Interviewer: The target is 1,6-anhydro-N-acetylmuramyl-L-alanine amidase AmpD: MLISNHILDSAKLVRSPNYSERINDYDIRLIVIHCISLPPKIYGNSYIEDFFCNKLNTNDHEYFREIKDLRVSSHVLIKRSGEIIQFVPFNKKAWHAGLSSFKNEENCNEFSIGIELEGYHTEKYTNNQYESLVEVSKALINNYRDLNKDNIVGHSDISPERKEDPGKYFEWSYYLERL

The starting minibinder is: MSRLANLSPAERRERRRARARILRAARRRLRRVAASGLSPAERRVLRRARRVLTPRELASVVNADASKLVQIFEKHPRERRLLRKIFALGGPRR

This is the structural model for those sequences.
């Protein structure tokens, strides 16, 4: 899997309007692993894509009314099947980290890549998701000189107590050993 | 073993510092919102939010964290209108 013009060559591209310019578009030195499911613990639909593109239909589920006005995105989403969807070019800032801190630096969106796993923080992830995550992560490390396997964290690591993702069932050792 | 169970002393210290930093950042954002020339109605909303929500919950709502907002809305079902108003005051973080 290769990156060309900050886009994965084997990912489905679904362009999100929820991005901004990085202060330094070469300052890419952190990968942040998230999880998301809409509705919670429900998989295999297109609501996450709709959400990241401001197209969430509030008639489809009651609590969508509570989140429809959020403007958020990730760079990449990996579905339960291992399908890879990219929303934001890697040289652009996706809106994924929120209030965050990494090694005394705040606003982690500015220097990071956000990868969402379709899932929930109290559940296991699929083997296909780990395979795709390894492929995406290798492509990122090979393309961006300041990324390496020591610069990969969970959202809960940069926003402790505020965030729980990817959760205790994410197999960090399995993932990192395959990079 | 979970990642948290195997943290080194240095990693535990870093997590504590990050937690403290997140709380300070949330307080700064709330101060900026308060200083932005809120209407009397908006000021009443903020005062109520400070009475009803923990500091961590308020930080999550102001930061517009989708996954956490659902959990907070479920925990405070009679405050959904208040939570939406606080979320609107916070605006998106870019």
């Amino acid at each position: 899997m290769l990156i060309s013009n900050h886009i994965l060559d084997s990912a489905k591209l679904v362009r999100s309007p929820n991005y901004s310019e990085r202060i330094n578009d070469y300052d890419i030195r952190l990968i942040v692993i998230h999880c998301i499911s809409l509705p919670p613990k429900i998989y295999g639909n297109s609501y996450i894509e709709d959400f990241f593109c401001n197209k969430l239909n509030t008639n489809d589920h009651e609590y969508f009314r509570e989140i429809k006005d959020l403007r958020v995105s990730s760079h990449v989403l990996i579905k339960r099947s291992g399908e890879i969807i990219q929303f934001v070019p890697f040289n652009k800032k996706a809106w994924h980290a929120g209030l965050s801190s990494f090694k005394n630096e705040e606003n982690c969106n500015e220097f990071s890549i956000g990868i969402e796993l379709e899932g929930y923080h109290t559940e296991k992830y699929t083997n296909n998701q780990y395979e795709s995550l390894v492929e995406v992560s290798k492509a990122l490390i090979n393309n961006y000189r300041d990324l390496n396997k020591d610069n990969i964290v969970g959202h809960s690591d940069i926003s402790p107590e505020r965030k729980e993702d990817p959760g205790k069932y994410f197999e960090w050792s399995y993932y990192l050993e395959r990079l | 073993m979970s990642r948290l169970a195997n943290l080194s002393p240095a990693e535990r210290r870093e997590r504590r510092r990050a937690r403290a930093r997140i709380l300070r950042a949330a307080r700064r954002r709330l101060r900026r919102v308060a200083a932005s020339g809120l209407s009397p109605a908006e000021r009443r909303v903020l005062r109520r939010a400070r009475r009803v929500l923990t500091p961590r919950e308020l930080a999550s709502v102001v930061n517009a964290d989708a996954s956490k907002l659902v959990q907070i809305f479920e925990k405070h079902p009679r405050e959904r209108r208040l939570l939406r108003k606080i979320f609107a005051l916070g605006g998106p973080r870019r």

All structures, and all verdicts on binding, are computed rather than measured.

Does the binder swap R94Y diminish binding?

Designer: No, predicted binding is undiminished. The binder's loop residue Arg94 rests against target Trp95, while the tyrosine mutant cannot be placed reliably, so contacts don't explain the tie. The starting design remains our reference, the best so far.

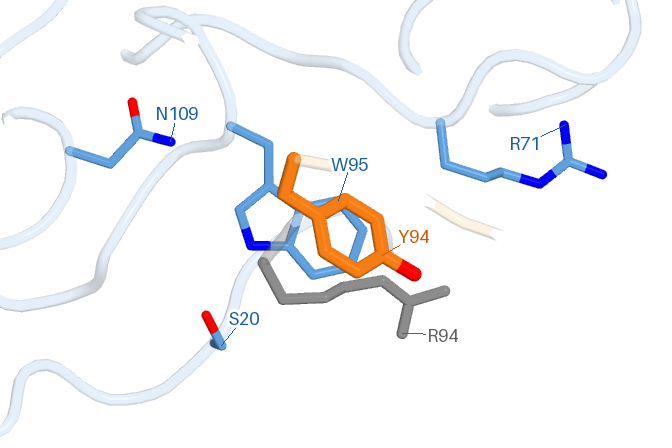
R94Y near target Arg71 and Trp95, with the old side chain gray, the new one orange and target residues blue. Only one of the repeated predictions is pictured each time, with dashes for its possible hydrogen bonds; the description keeps to bonds found in a majority of the models.

Interviewer: Does the R3I mutant bind more tightly than the reference?

Designer: No, modelled binding is weaker. Arg3, in a binder loop, forms a salt bridge with target Asp157 and lies against target Trp172. The mutant's pose is uncertain, but isoleucine cannot pair with an acid, which probably matters.

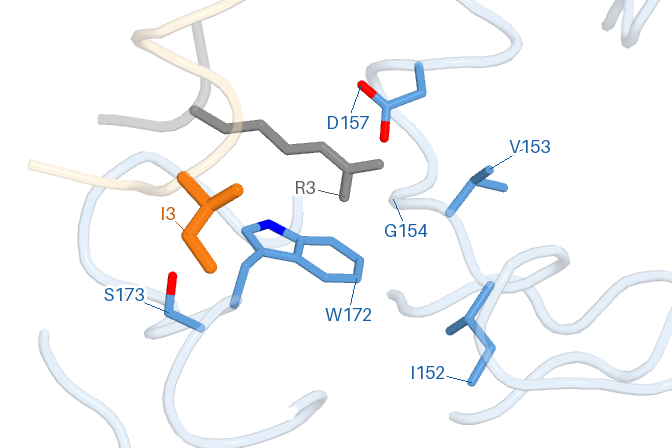
R3I overlaid on the earlier pose, with target Asp157 and Trp172.

Interviewer: Is binding enhanced by R19F with I22L?

Designer: No, it is predicted to fall. In the binder's first helix, Arg19 touches target Pro160 and pairs with target Glu161, while Ile22 meets target Leu99 and Ser100. Lost charge or altered branching could be responsible, but neither new residue has a dependable placement.

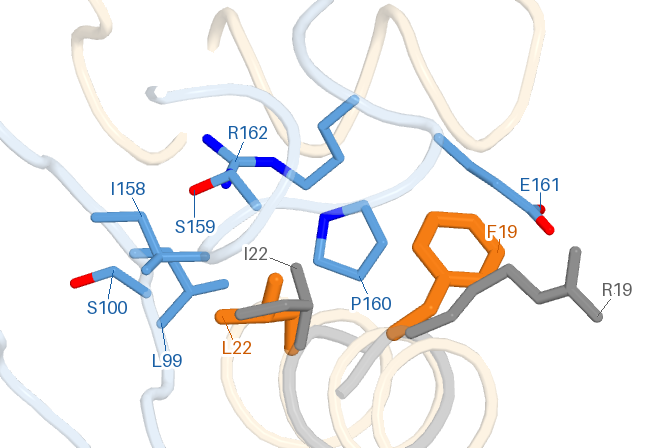
R19F and I22L with target Leu99, Ser100, Pro160 and Glu161.

Interviewer: Should R28V be considered a downgrade?

Designer: Yes, a predicted downgrade. Binder Arg28, also in the first helix, makes a salt bridge to target Glu106. The new geometry is unresolved, but short, neutral valine presumably forfeits that attraction.

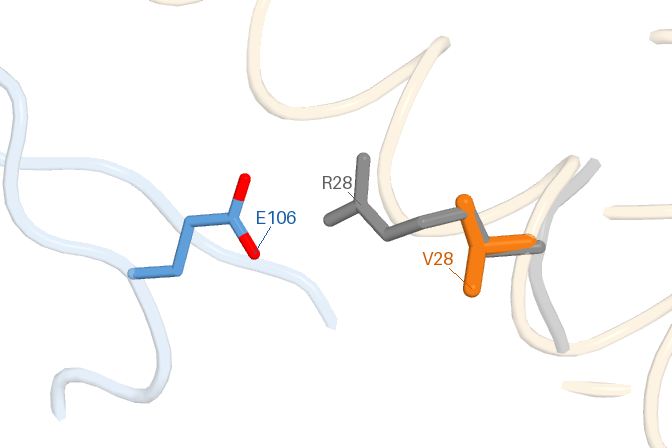
R28V overlaid on the earlier pose, with target Glu106.

Interviewer: Does D65P with L69A favour or disfavour binding?

Designer: It disfavours binding in the model. The binder's loop residue Asp65 pairs with target Arg162 and Lys163, and its Leu69, in the fourth helix, grazes target Leu70. Proline removes the charge and constrains the backbone, while alanine removes bulk. With both changed and no trustworthy pose, the cause stays open.

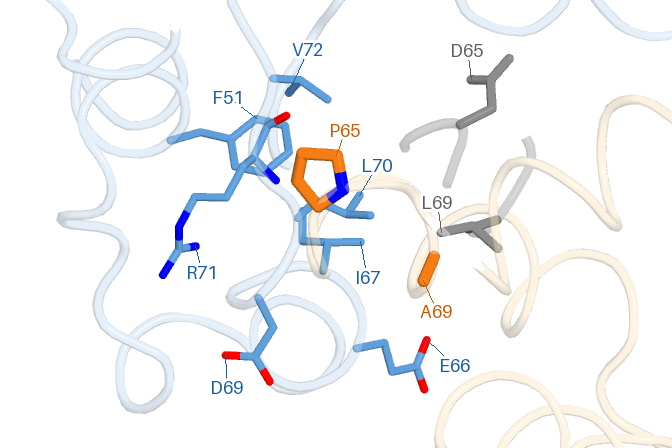
D65P and L69A overlaid on the earlier pose, with target Phe51, Ile67 and Leu70.

Interviewer: Is binding diminished by R3G with R80I?

Designer: Yes, computed binding is diminished. Binder Arg3 pairs with target Asp157, and binder Arg80, in the fifth helix, with target Glu66. The mutant's placement is unclear, but neither replacement can form a salt bridge, so either loss may contribute.

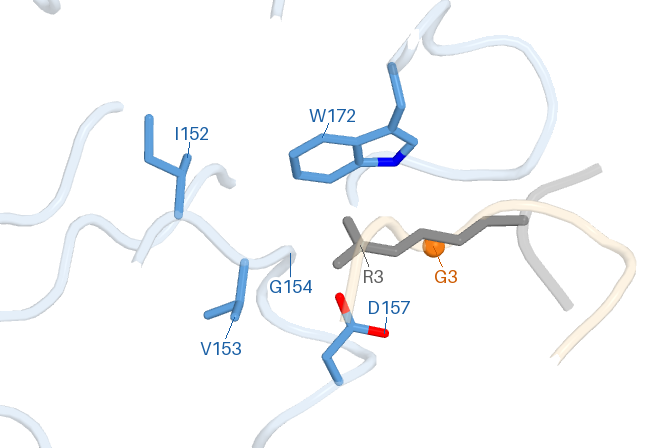
R3G with target Asp157 and Trp172.

Interviewer: Does R21K with S67T bind more tightly?

Designer: No, it is expected to bind more weakly. The binder's first-helix Arg21 lies along target Ser101, Asn104 and Glu106, hydrogen-bonding to the asparagine. Its fourth-helix Ser67 hydrogen-bonds to target Lys163. Lysine lacks arginine's flat guanidinium group and threonine adds a methyl, so either might disturb the fit, though no reliable structure shows how.

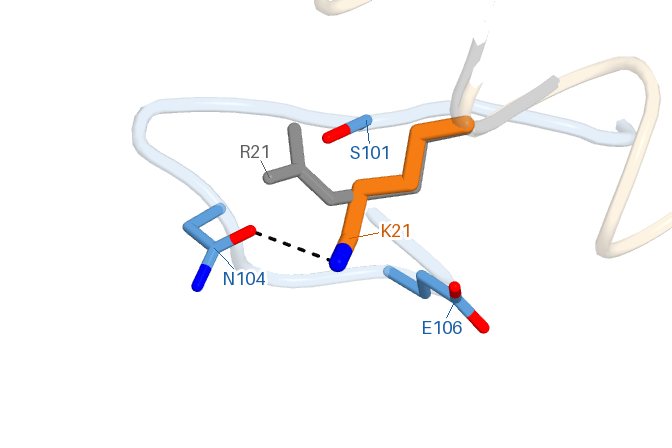
R21K with target Ser101, Asn104 and Glu106.

Interviewer: Is binding enhanced by R56M?

Designer: Yes, predicted binding is greatly enhanced, and this mutant becomes the reference. Arg56, in the binder's third helix, forms a salt bridge with target Glu161. Methionine gives up the bridge but lies against both target Glu161 and Arg162. A flexible, neutral chain may suit that mixed-charge spot better than a positive one. Elsewhere, binder Phe87 loses contact with target Asp69.

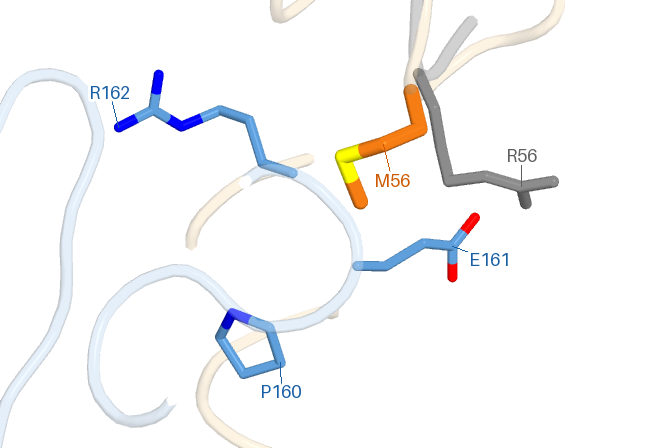
R56M with target Pro160, Glu161 and Arg162.

Interviewer: Is F73I a downgrade from that reference?

Designer: No, the prediction is essentially a lateral move, and it isn't kept. Phe73, in the binder's fourth helix, leans on target Glu66, whereas isoleucine finds no consistent partner. The ring's contact seems to contribute little.

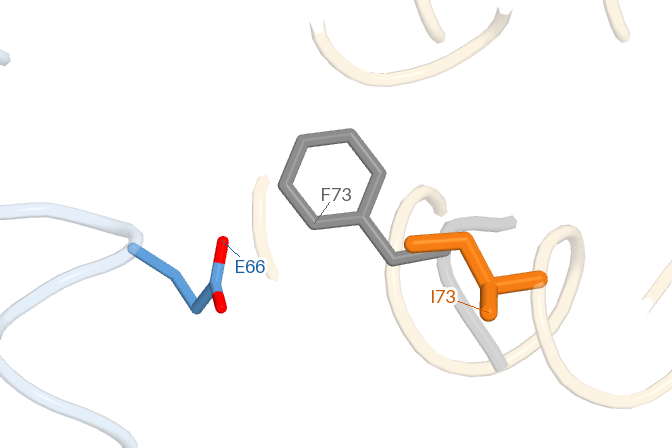
F73I with target Glu66.

Interviewer: Does V70Y favour or disfavour binding?

Designer: Neither, by the prediction, so valine stays. The binder's fourth-helix Val70 touches target Tyr63. Tyrosine keeps that contact and reaches target Pro40, while the backbone of binder Ala66 gains a hydrogen bond to target Tyr63. These additions bring no evident benefit.

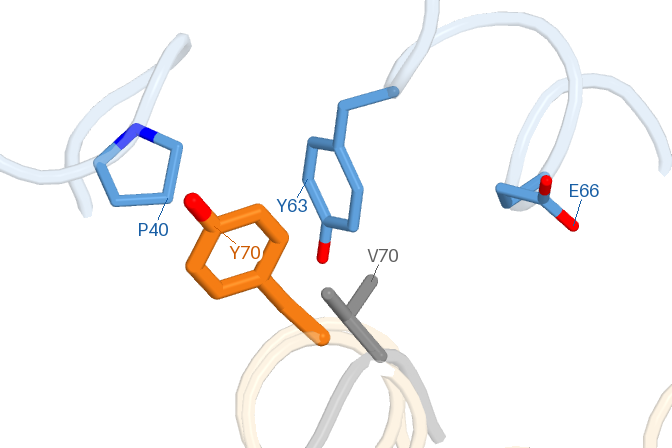
V70Y with target Pro40, Tyr63 and Glu66.

Interviewer: Is binding diminished by A18S with R28H?

Designer: Yes, modelled binding drops sharply. In the binder's first helix, Ala18 sits against target Pro160 and Arg28 pairs with target Glu106. The mutant's pose is uncertain. Serine may be too polar beside proline, and histidine, shorter and mostly neutral, probably loses the salt bridge as valine would.

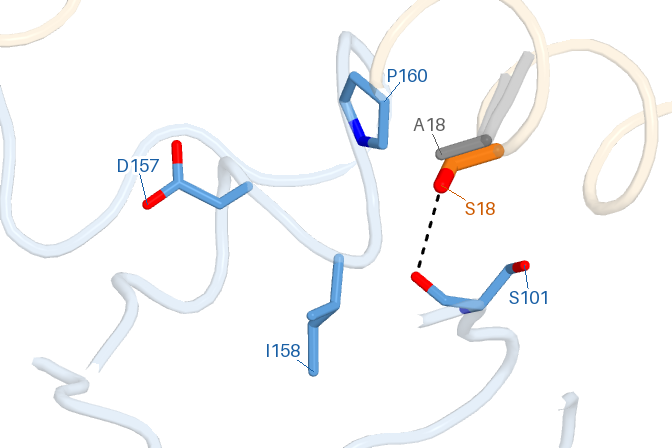
A18S with target Ser101, Asp157 and Pro160.

Interviewer: Does A64G with S67E bind more tightly than the reference?

Designer: Yes, it is predicted to, and both swaps carry forward. Binder loop position 64 only brushes target Leu70, before and after. Binder position 67 trades a hydrogen bond to target Lys163 for a hydrogen bond and packing with target Tyr120. Glutamate's reach may help, but so may glycine's flexibility.

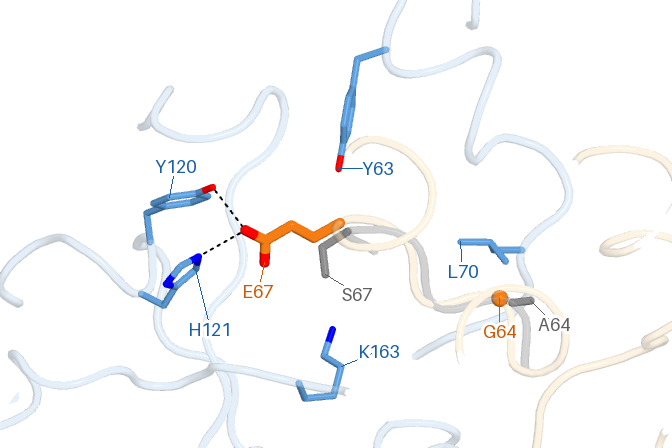
A64G and S67E with target Leu70, Tyr120 and Lys163.

Interviewer: Is binding enhanced by R3L with Q71R?

Designer: No, computed binding is greatly diminished. Binder Arg3 here engages target Asp157, Trp172 and the Ile152 backbone, while binder Gln71, in the fourth helix, skims target Tyr120. The mutant has no dependable pose. Losing Arg3 is a plausible cause, given R3I, though Q71R may add harm.

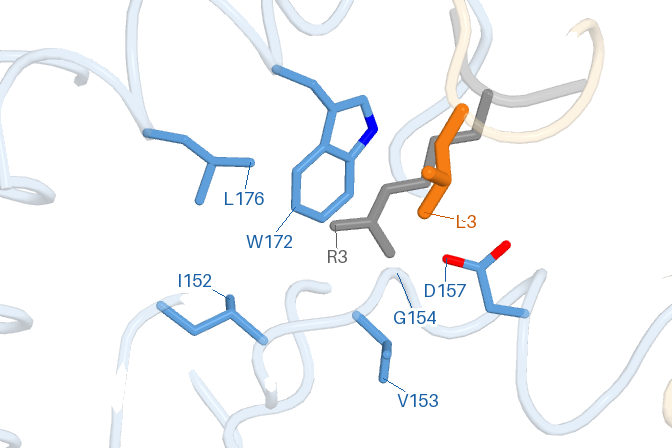
R3L with target Ile152, Asp157 and Trp172.

Interviewer: Should A49L count as a downgrade?

Designer: No, it is a predicted upgrade and becomes the reference. Neither residue, in the binder's second helix, keeps contact with the target. Elsewhere, binder Arg29 now meets target Leu99 and the binder's Arg94 backbone hydrogen-bonds to target Lys93, while binder Arg3 loses its bond to target Ile152. The effect looks indirect, perhaps through packing within the binder.

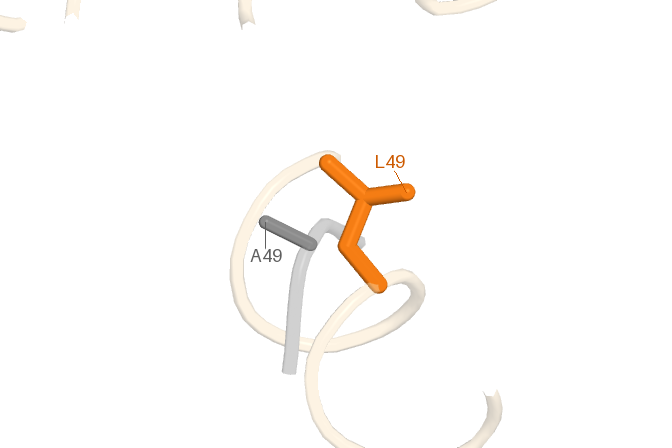
A49L with the old binder overlaid on the new pose and no target residue close enough to draw.

Interviewer: Does F73I with F87A favour or disfavour binding?

Designer: It favours binding in the model, and both are kept. Binder Phe73 by now only grazes target Glu66, and isoleucine settles against it. In the fifth helix, shrinking binder Phe87 nearly removes its contact with target Leu70. Binder Glu67 and Arg80 gain packing against target Pro40 and Glu66 respectively, and binder Arg84 hydrogen-bonds to the target's Arg65 backbone, though binder Lys68 loses its bridge to target Glu164. F73I alone was neutral on an earlier reference, so the gain may involve F87A or the combination, perhaps letting these helices resettle.

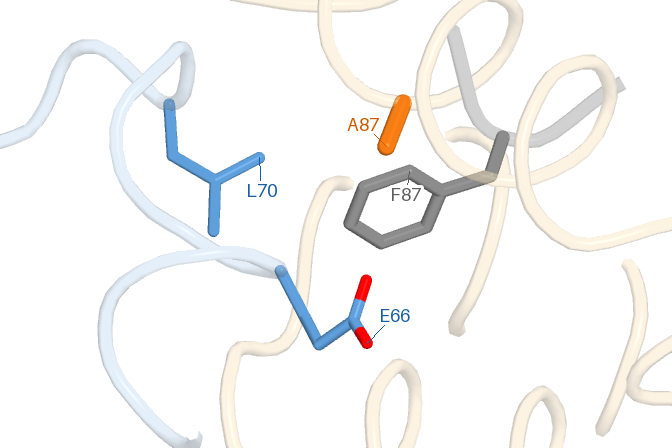
F87A with target Glu66 and Leu70.

Interviewer: Is binding diminished by R15E with R80E?

Designer: Yes, severely, by the prediction. The binder's first-helix Arg15 pairs with target Asp157 and hydrogen-bonds to the target's Ser156 backbone; glutamate retains only its contact with target Pro160. At binder position 80, a salt bridge to target Glu66 becomes a close approach of like charges. Other contacts go too, including binder Glu14's bond to the target's Lys103 backbone. Both reversals probably hurt.

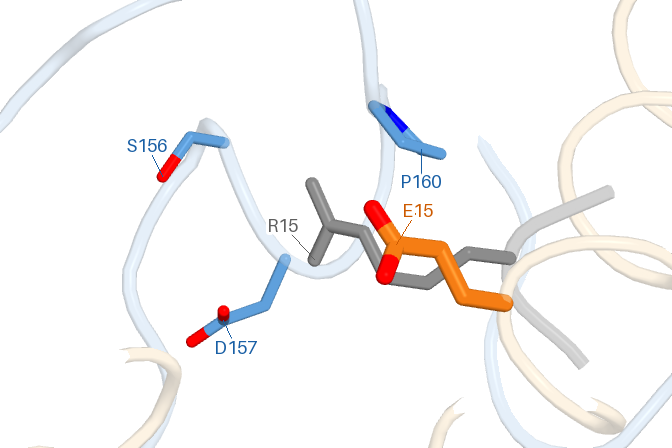
R15E with target Ser156, Asp157 and Pro160.

Interviewer: Which design is best overall?

Designer: The one carrying A49L, R56M, A64G, S67E, F73I and F87A. It has a confidently modelled interface and is predicted to bind far better than the start.

Its sequence is: MSRLANLSPAERRERRRARARILRAARRRLRRVAASGLSPAERRVLRRLRRVLTPMELASVVNGDAEKLVQIIEKHPRERRLLRKIAALGGPRR

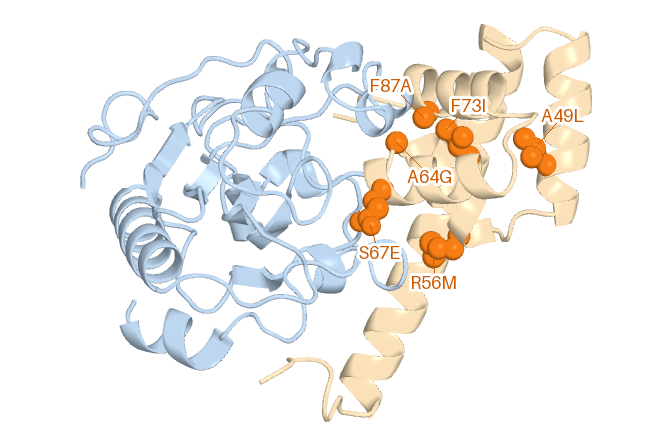
The final complex, with the target pale blue, the binder pale orange and side chains that differ from the start as orange spheres.

Interviewer: What does this target want from a binder?

Designer: The predictions favour arginines facing its acids. Single swaps support binder Arg3 at target Asp157 and binder Arg28 at target Glu106. Paired swaps suggest the same for binder Arg15, Arg19 and Arg80, opposite target Asp157, Glu161 and Glu66 respectively. With similar caution, they support keeping the binder's small Ala18, hydrogen-bonding Arg21, hydrophobic Ile22 and acidic Asp65.

They also favour neutral methionine at binder position 56, beside target Glu161 and Arg162, and leucine at binder position 49, off the interface. The binder's Gly64 with Glu67, which reaches target Tyr120, and its smaller Ile73 with Ala87 are supported as pairs. Avoid stripping or reversing the charges that remain paired with the target, and don't assume that a larger side chain with more contacts will improve predicted binding.